The surface this binder covers is mostly helical: a greasy, tyrosine-rich face of small and aliphatic side chains, fringed by acidic residues. It belongs to an addiction module antidote protein, and the binder is a nanobody, a single antibody domain that reaches its target largely through three loops, CDR1, CDR2 and CDR3. All structures and binding outcomes here are computed, not measured.

The target sequence: MKKSVSYKDYLSKSLKDPSAAAEYLNAALEEGNEAFTLALKDVVKALGGSVSHIASQANLNRESLYKTLSVKGNPHLRGLNAIIKSLGLQLHITPRP

The starting nanobody: QVQLVESGGGLVQAGGSLRLSCAASGSISRIFSMGWYRQAPGKERELVAAIRIRSGTPYYADSVKGRFTISRDNAKNTVYLQMNSLKPEDTAVYYCAALVVAQSGLYWGQGTQVTVSS

Computed backbone of the complex, before any changes:
């Protein structure tokens, strides 16, 4: 079995830092809603100790959480906010320059 | 789409130094981190060093800590790897890589050969 240094290992370790996770999510949101949903999946994997815990905190079953975070997912604002809060993050609105 | 152009590779005697550069262009606002991977013949590609573009937070593999320094110049969208105290074991093709948010895989440069003679 070949041993490799994985980009996923680097990403996972980086996203455990909440400031890095917020930076990652905000950058993805600038790209668009689909990119944001996928980035949120990356953060959930890195920050959530288990998917079941994140789902429970967001009042979702495990299957619904995965569907919400899929490339075709379209989370409602309430569901999105619940997921963000369960990760120890918060949404914040700032004026555009 | 991100394009990466490396430069600075070459042949150097053990104990010498080299500086690699990687200039990024294209959709650069989405880059989360840039870094350097290396691959010696018959071995897997390994992460050497990386830097988060916005914060400047570096990462180093244990094998290069204290010898290599990664830095960035955000005005030029360029990342540098200063490689000091080079060893024959550092001989490899060095690839610049960019981790873009919400993207599977990495963007890669063409690679630059670093050869350290004893």
């Amino acid at each position: 079995m070949k041993k490799s240094v994985s980009y996923k290992d680097y990403l996972s370790k980086s996203l455990k830092d909440p400031s890095a996770a917020a930076e990652y999510l905000n950058a993805a949101l600038e790209e668009g809603n689909e990119a944001f949903t996928l980035a949120l999946k990356d953060v959930v994997k890195a920050l959530g100790g288990s998917v079941s815990h994140i789902a429970s905190q967001a009042n979702l079953n495990r299957e619904s959480l995965y569907k919400t975070l899929s490339v075709k997912g379209n989370p409602h604002l309430r569901g999105l906010n619940a997921i963000i809060k369960s990760l120890g993050l918060q949404l914040h609105i700032t004026p555009r320059p | 789409q991100v394009q990466l152009v490396e430069s600075g590779g070459g042949l150097v005697q053990a104990g010498g130094s080299l500086r690699l550069s990687c200039a990024a262009s294209g959709s650069i606002s989405r880059i989360f981190s840039m870094g350097w991977y290396r691959q010696a013949p018959g071995k897997e590609r390994e992460l050497v060093a990386a830097i988060r573009i916005r914060s400047g937070t570096p990462y180093y593999a244990d094998s290069v800590k204290g010898r290599f320094t990664i830095s960035r110049d955000n005005a030029k969208n360029t990342v540098y790897l200063q490689m000091n105290s080079l060893k024959p074991e550092d001989t490899a093709v060095y690839y610049c890589a960019a981790l873009v948010v919400a993207q599977s895989g990495l963007y890669w440069g063409q690679g630059t050969q670093v050869t350290v003679s004893s």

Residues are numbered sequentially along each chain. In the starting model, the nanobody's CDR3 lies over target residues Tyr7, Tyr10 and Leu11 and reaches Tyr24, Ala27 and Ala28. Its CDR1 and CDR2 meet Ser14, Ala20 and the acidic residues Asp17 and Glu31. Each variant below is compared with the baseline, the best design so far, which changes only when a variant outperforms it.

What happens if the arginine at binder position 52, in CDR2, becomes a small, neutral serine, R52S? The predicted effect is strongly negative, and the baseline stays. In the baseline, Arg52 forms a salt bridge with target Asp17 and packs against Ala20. The variant has no dependable predicted placement, so Ser52's contacts cannot be read. Loss of the positive charge facing an acid is a likely reason.

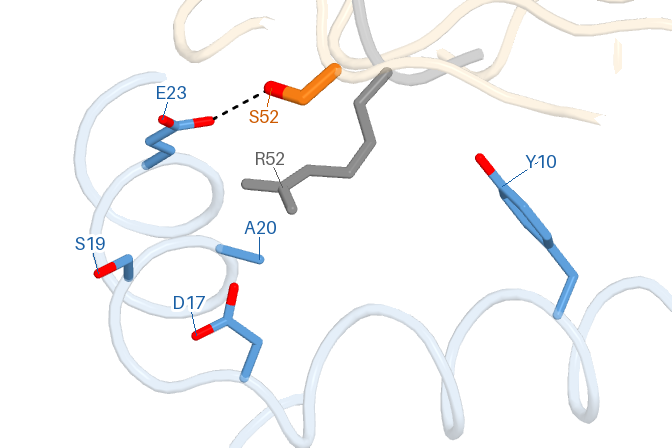
Close-up of R52S with target residues Tyr10, Asp17, Ser19, Ala20 and Glu23; the old side chain is gray, the new one orange and the target blue. Only one of the repeated predictions is pictured each time, with dashes for its possible hydrogen bonds; the text follows the consensus of the predictions, so the two can differ.

Near the end of CDR3, Leu106 rests on target Tyr7. Does an aromatic ring serve better there, as in L106F? Predicted affinity is essentially unchanged, so the baseline keeps Leu106. Phe106 still packs on Tyr7. Elsewhere, binder Ser29 gains a hydrogen bond to Glu31, while Phe32 picks up Glu23 and gives up Ser14. Both side chains are hydrophobic, which probably explains why the exchange is so nearly neutral.

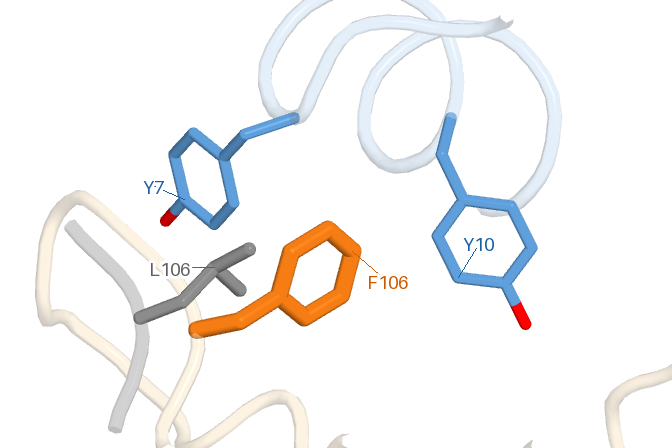
Close-up of L106F with target residues Tyr7 and Tyr10.

Could the small Ala102 in CDR3 be enlarged to isoleucine, A102I? This variant comes out behind in the prediction, and the baseline is kept. Ile102 retains everything Ala102 had: a hydrogen bond from its backbone to target Tyr24, and packing on Ala35, Leu38 and Ala39. The contacts therefore do not explain the decline, though the added bulk may be poorly accommodated.

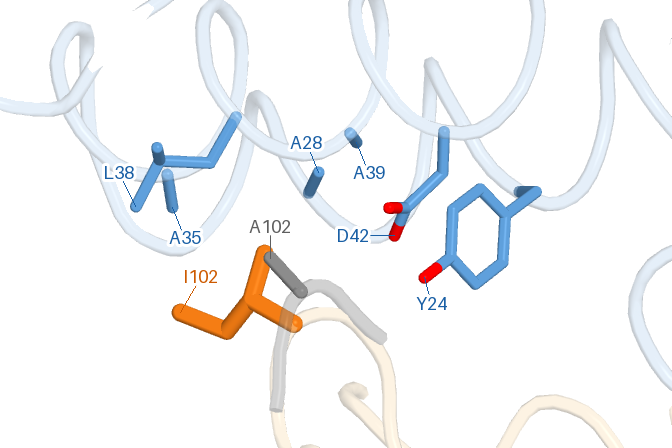
Close-up of A102I with target residues Tyr24, Ala28, Ala35, Leu38, Ala39 and Asp42.

What if four positions change together, S33F + R54D + Y59E + L99E, spanning all three CDRs? The variant underperforms badly in silico, leaving the baseline as it was. Before the change, Ser33 and Tyr59 pack on target Tyr10, Leu99 packs on Tyr7, Tyr10 and Leu11, and Arg54 only grazes Glu23 and Glu30. No reliable interface is modelled afterwards. Placing acids near a greasy patch and near glutamates is a plausible problem, but the blame cannot be divided among the four.

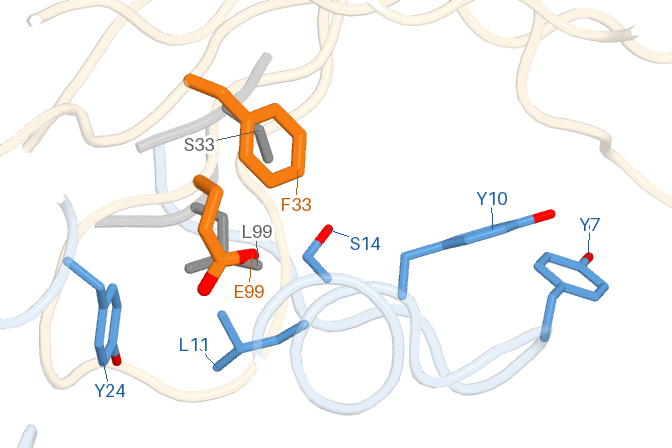
Close-up of L99E and S33F with target residues Tyr7, Tyr10, Leu11, Ser14 and Tyr24.

Back at position 102, how does a long, charged side chain fare, as in A102R? Predicted affinity falls, and alanine stays in the baseline. Arg102 still packs on target Ala35 and Leu38, but the backbone hydrogen bond to Tyr24 and the contact with Ala39 disappear. Arginine's size may be what disturbs this stretch, since alanine is far smaller.

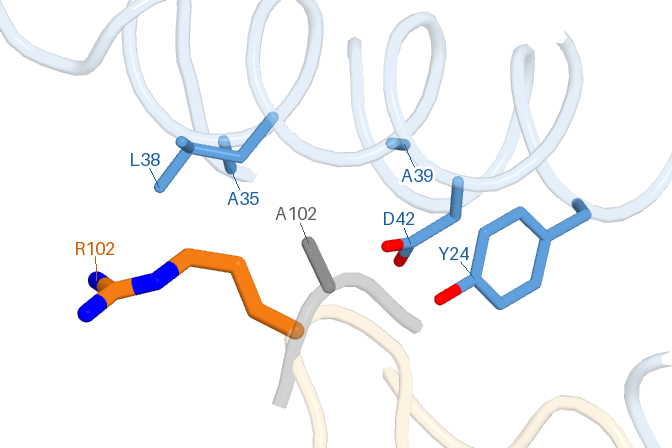
Close-up of A102R with target residues Tyr24, Ala35, Leu38, Ala39 and Asp42.

Can the binder absorb R30G + F32E + R54K + G105R, two substitutions in CDR1 and one each in CDR2 and CDR3? The predicted effect is sharply negative; nothing is carried forward. The baseline has Arg30 in a salt bridge with target Glu31 and Phe32 packed on Ser14, Ala20 and Tyr24, while Arg54 and Gly105 make only marginal contact. The variant yields no trustworthy arrangement. Exchanging an aromatic ring for a negative charge at position 32 may contribute, but the combination hides each share.

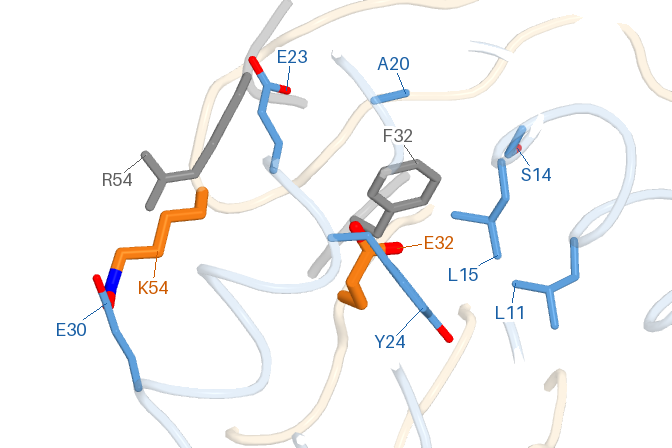
Close-up of F32E and R54K with target residues Leu11, Ser14, Leu15, Ala20, Glu23, Tyr24 and Glu30.

What does the model make of S33K + S55R + L99T + G105K, which adds three positive charges and shortens a leucine? It comes out far behind in the prediction, so the baseline is unchanged. Ser33 had packed on target Tyr10 and Leu99 on Tyr7, Tyr10 and Leu11; Ser55 and Gly105 had touched Glu23 and Tyr7 only lightly. The new contacts are not confidently resolved. Less hydrophobic surface at position 99 is one possible cause among several.

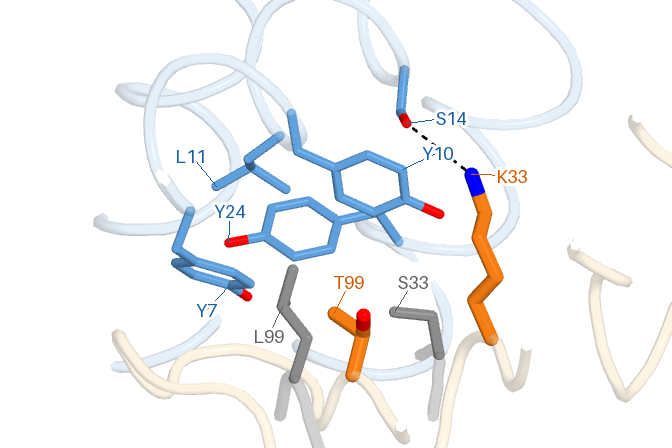
Close-up of L99T and S33K with target residues Tyr7, Tyr10, Leu11, Ser14 and Tyr24.

Arg30, in CDR1, pairs with an acid on the target. What follows if it is trimmed to alanine, R30A? The variant outperforms the baseline in silico, and Ala30 is carried forward. The salt bridge with target Glu31 is gone, yet Ala30 still packs on that residue. Binder Ser29 now hydrogen-bonds to Glu31, and Arg54 packs on Ala27. These gains may compensate for the lost charge pair, though they do not prove why the prediction improves.

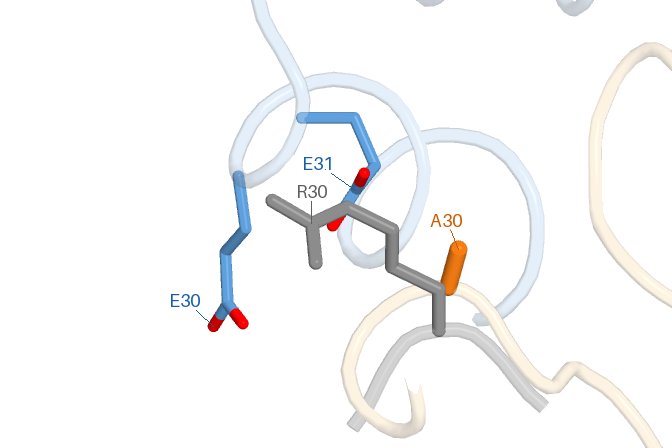
Close-up of R30A with target residues Glu30 and Glu31.

With Ala30 in place, is threonine, which also carries a hydroxyl, an adequate stand-in for Ser55 in CDR2, S55T? Predicted affinity drops, and serine remains. In the baseline, Ser55 hydrogen-bonds to target Glu23; Thr55 merely grazes it, and Arg54 loses its packing on Ala27. Threonine's extra methyl group may be enough to upset the small serine's fit.

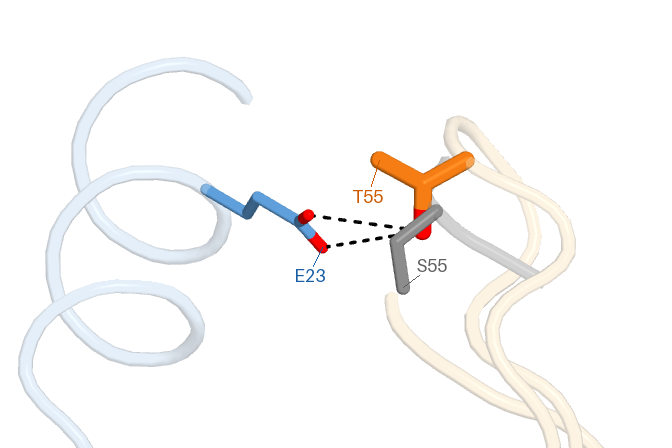
Close-up of S55T with target residue Glu23.

What if the charge at position 52 is reversed outright, R52D? The predicted effect is heavily negative, and Arg52 is retained. In the current baseline, Arg52 makes salt bridges with target Asp17 and Glu23 and packs on Ala20 and Glu23. No dependable pose emerges with Asp52. Like charges facing each other offer a simple likely reason.

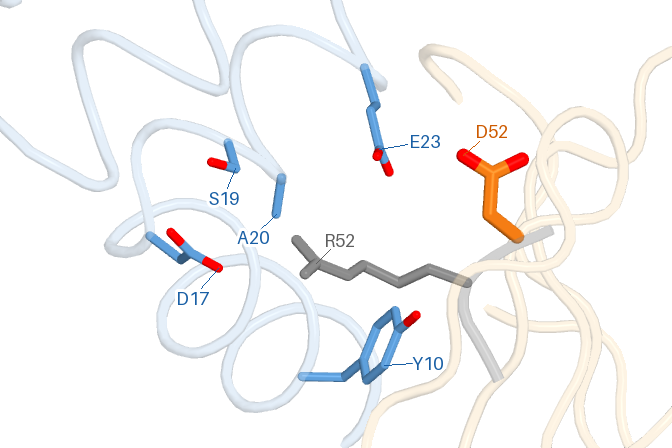
Close-up of R52D with target residues Tyr10, Asp17, Ser19, Ala20 and Glu23.

Next door but one, Arg54 could give way to a polar, uncharged glutamine, R54Q. Does the binder miss the charge? Apparently not: the variant comes out ahead in the prediction, and Gln54 joins Ala30 in the baseline. Arg54's packing on target Ala27 and salt bridge with Glu30 are replaced by packing on Glu23. A neutral polar side chain may suit this spot well, but the contact changes alone do not account for the gain.

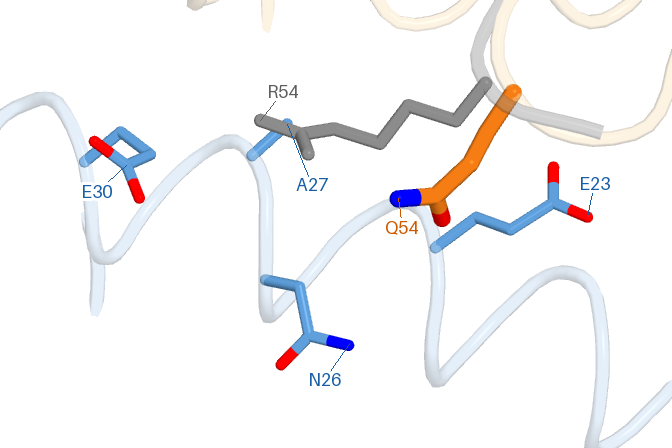
Close-up of R54Q with target residues Glu23, Asn26, Ala27 and Glu30.

How does the interface respond to F32I + R52Y + S104V + G105M, a set touching every CDR? Overall, predicted affinity stays about level, and the baseline is retained. The binder shifts on the target. Ile32 packs on Tyr24 and Ala27, losing Phe32's contacts with Leu11, Ser14, Ala20 and Glu23. Tyr52 gives up the salt bridges but hydrogen-bonds to Ser14 and packs on Ser14, Leu15, Ala20 and Glu23. Position 104 barely changes, while Met105 lacks Gly105's backbone hydrogen bond to Tyr7. Binder Ser33 and Tyr37 gain hydrogen bonds to Tyr10 and Asp9, as Ala30, Tyr59 and Val101 lose packing. New contacts may offset lost ones, but no single substitution can be credited.

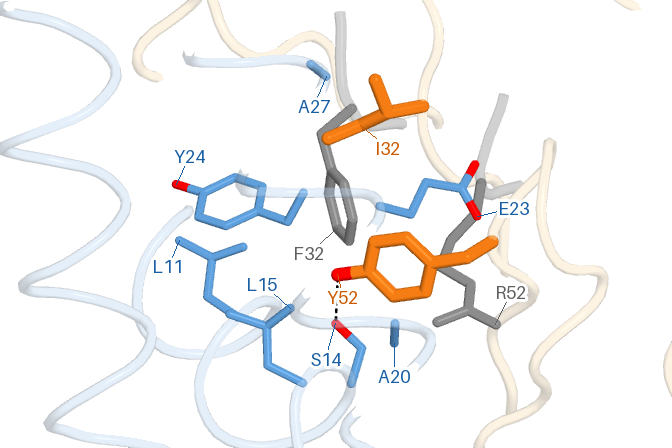
Close-up of R52Y and F32I with target residues Leu11, Ser14, Leu15, Ala20, Glu23, Tyr24 and Ala27.

What does G105M do by itself in CDR3? Alone, it underperforms in silico, and glycine stays. Gly105's backbone hydrogen bond to target Tyr7 vanishes, and Met105 holds no lasting contact with the target. Methionine's bulk, where glycine has no side chain at all, may disfavor the original arrangement.

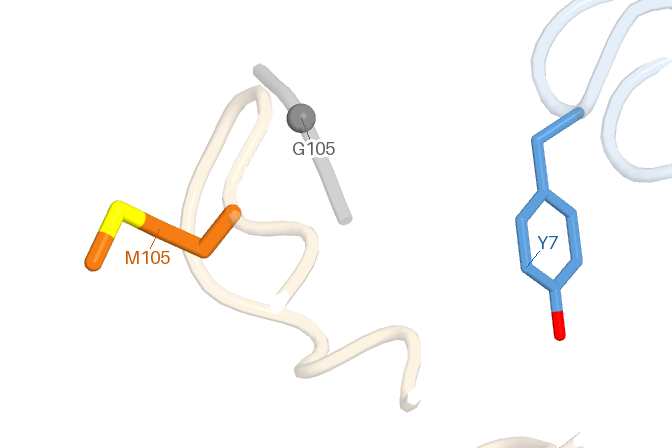
Close-up of G105M with target residue Tyr7.

Would leucine, still hydrophobic but not aromatic, do the work of Phe32 in CDR1, F32L? The prediction turns steeply negative, so Phe32 remains. Its ring packs on target Leu11, Ser14, Ala20, Glu23 and Tyr24, whereas the Leu32 variant has no interface the model can place with confidence. The loss of a broad aromatic surface is a reasonable inference in this setting, even though isoleucine was tolerated within a shifted, multiply changed variant.

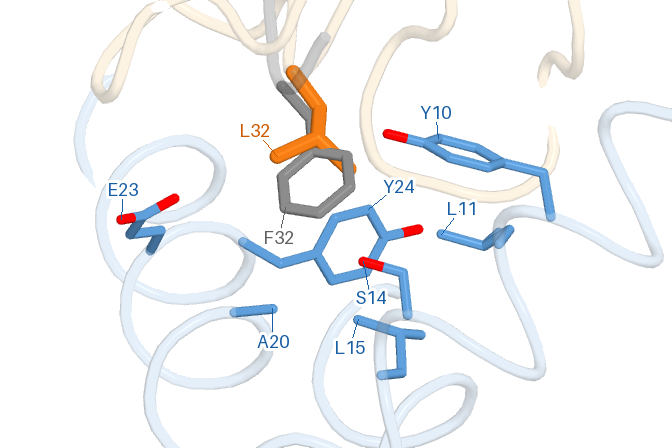
Close-up of F32L with target residues Tyr10, Leu11, Ser14, Leu15, Ala20, Glu23 and Tyr24.

Can flexible methionine replace Leu106, L106M? Predicted affinity declines, and the baseline holds on to leucine. Met106 packs on target Tyr7 just as Leu106 does, so the listed contacts give no explanation. Methionine's greater flexibility might carry a cost.

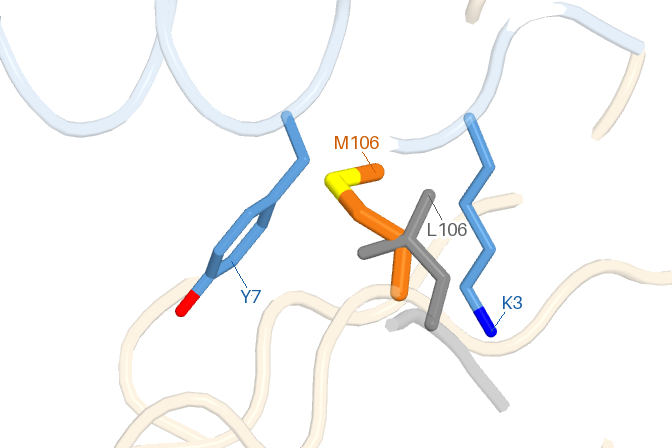
Close-up of L106M with target residues Lys3 and Tyr7.

What becomes of Q54G + L99M + G105S + L106T, one substitution in CDR2 and three in CDR3? The variant falls far behind in the prediction, and none of it is kept. Gly54 only brushes target Glu23, where Gln54 had packed. Met99 keeps Tyr7 and Leu11 but loses Tyr10; Ser105 loses the backbone hydrogen bond to Tyr7; Thr106 still packs on Tyr7. Ser33's backbone gains a hydrogen bond to Tyr7. Weaker hydrophobic cover is a possible cause, with the individual shares unresolved.

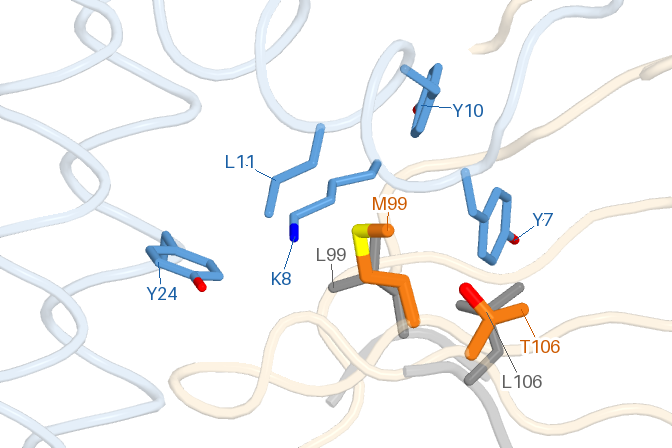
Close-up of L99M and L106T with target residues Tyr7, Lys8, Tyr10, Leu11 and Tyr24.

And S29R + S55M + Y59Q + L99T, which alters both polar and greasy positions? The predicted effect is severely negative, and the baseline stands. Ser29 and Ser55 had hydrogen-bonded to target Glu31 and Glu23; Tyr59 had packed on Tyr10, and Leu99 on Tyr7, Tyr10 and Leu11. None of the replacements has a reliably modelled contact. Losing hydrophobic surface at 59 and 99 may matter, but the set cannot be untangled.

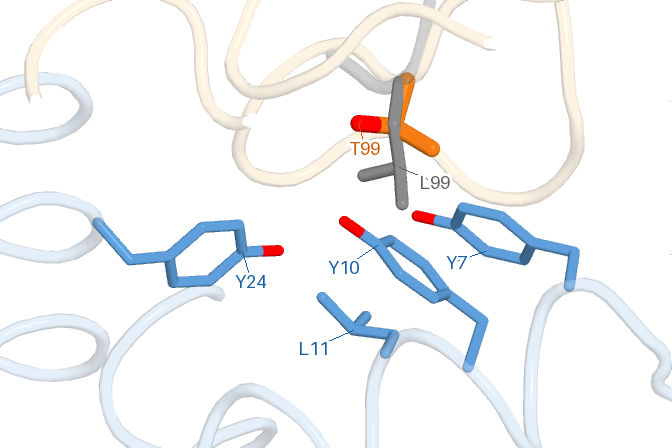
Close-up of L99T with target residues Tyr7, Tyr10, Leu11 and Tyr24.

How does M34V + L99V + G105S + L106F compare, with one substitution in CDR1 and three in CDR3? Predicted affinity rises, and all four enter the baseline. Residue 34 has no steady target contact before or after. Val99 keeps target Tyr7 and Tyr10 but drops Leu11, and Ser105 loses the backbone hydrogen bond to Tyr7. Phe106 now packs on Val5, Tyr7 and Tyr10. Binder Tyr37 and Arg45 also reach Val5, and Arg52 adds a hydrogen bond to Ser19, while Phe32 loses Leu11 and Ser14 and Ser33 loses its packing on Tyr10. The aromatic ring at 106 may help widen the greasy contact, but the gain belongs to the set.

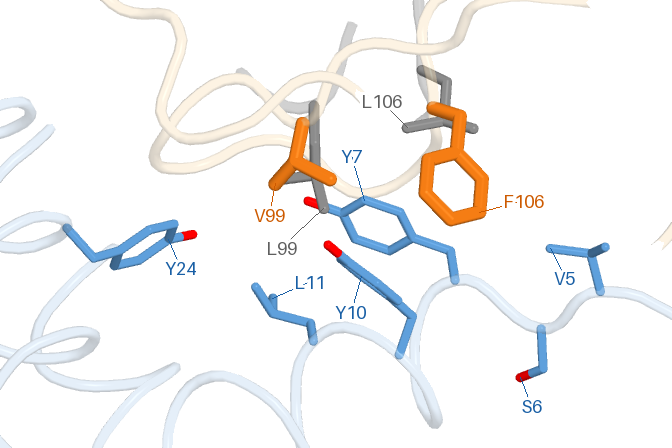
Close-up of L99V and L106F with target residues Val5, Ser6, Tyr7, Tyr10, Leu11 and Tyr24.

This is the best design overall, carrying R30A + R54Q + M34V + L99V + G105S + L106F, and its predicted affinity is far above the start's.

The final nanobody: QVQLVESGGGLVQAGGSLRLSCAASGSISAIFSVGWYRQAPGKERELVAAIRIQSGTPYYADSVKGRFTISRDNAKNTVYLQMNSLKPEDTAVYYCAAVVVAQSSFYWGQGTQVTVSS

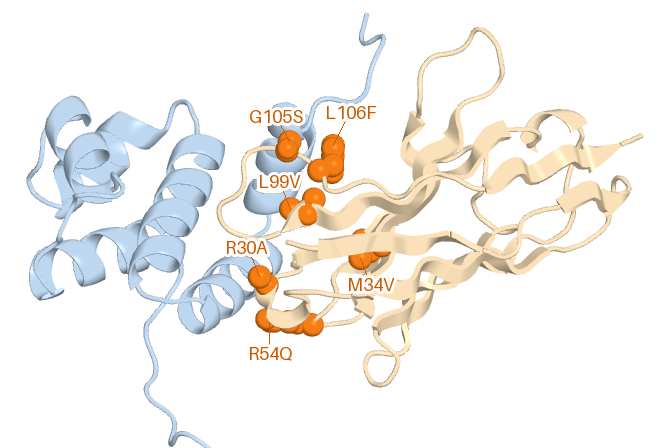
The whole final complex, with the target pale blue, the binder pale orange and the side chains that differ from the start shown as orange spheres.

What, then, does this target want from a binder? The predictions favor hydrophobic cover over Tyr7 and Tyr10, supplied here by Val99 and Phe106. Phenylalanine at 106 is neutral alone and part of a winning set, whereas methionine alone is unfavorable. At 99, acidic or polar replacements appear only in failing combinations, so avoiding them is sensible but unproven. Phe32 covers Ala20, Glu23 and Tyr24, and leucine is a poor substitute.

Facing Asp17 and Glu23, position 52 favors arginine; serine and aspartate fare badly, although tyrosine is tolerated in a shifted combination. Nearby, a small serine at 55 suits Glu23 better than threonine, and glutamine at 54 is preferred to arginine. Not every acid needs a charged partner: alanine beside Glu31 is favored over arginine. Position 102 should stay small, near Tyr24, Ala35 and Leu38. At 105, methionine alone is unfavorable, while serine appears in both a failing and a successful set, so its own effect remains open.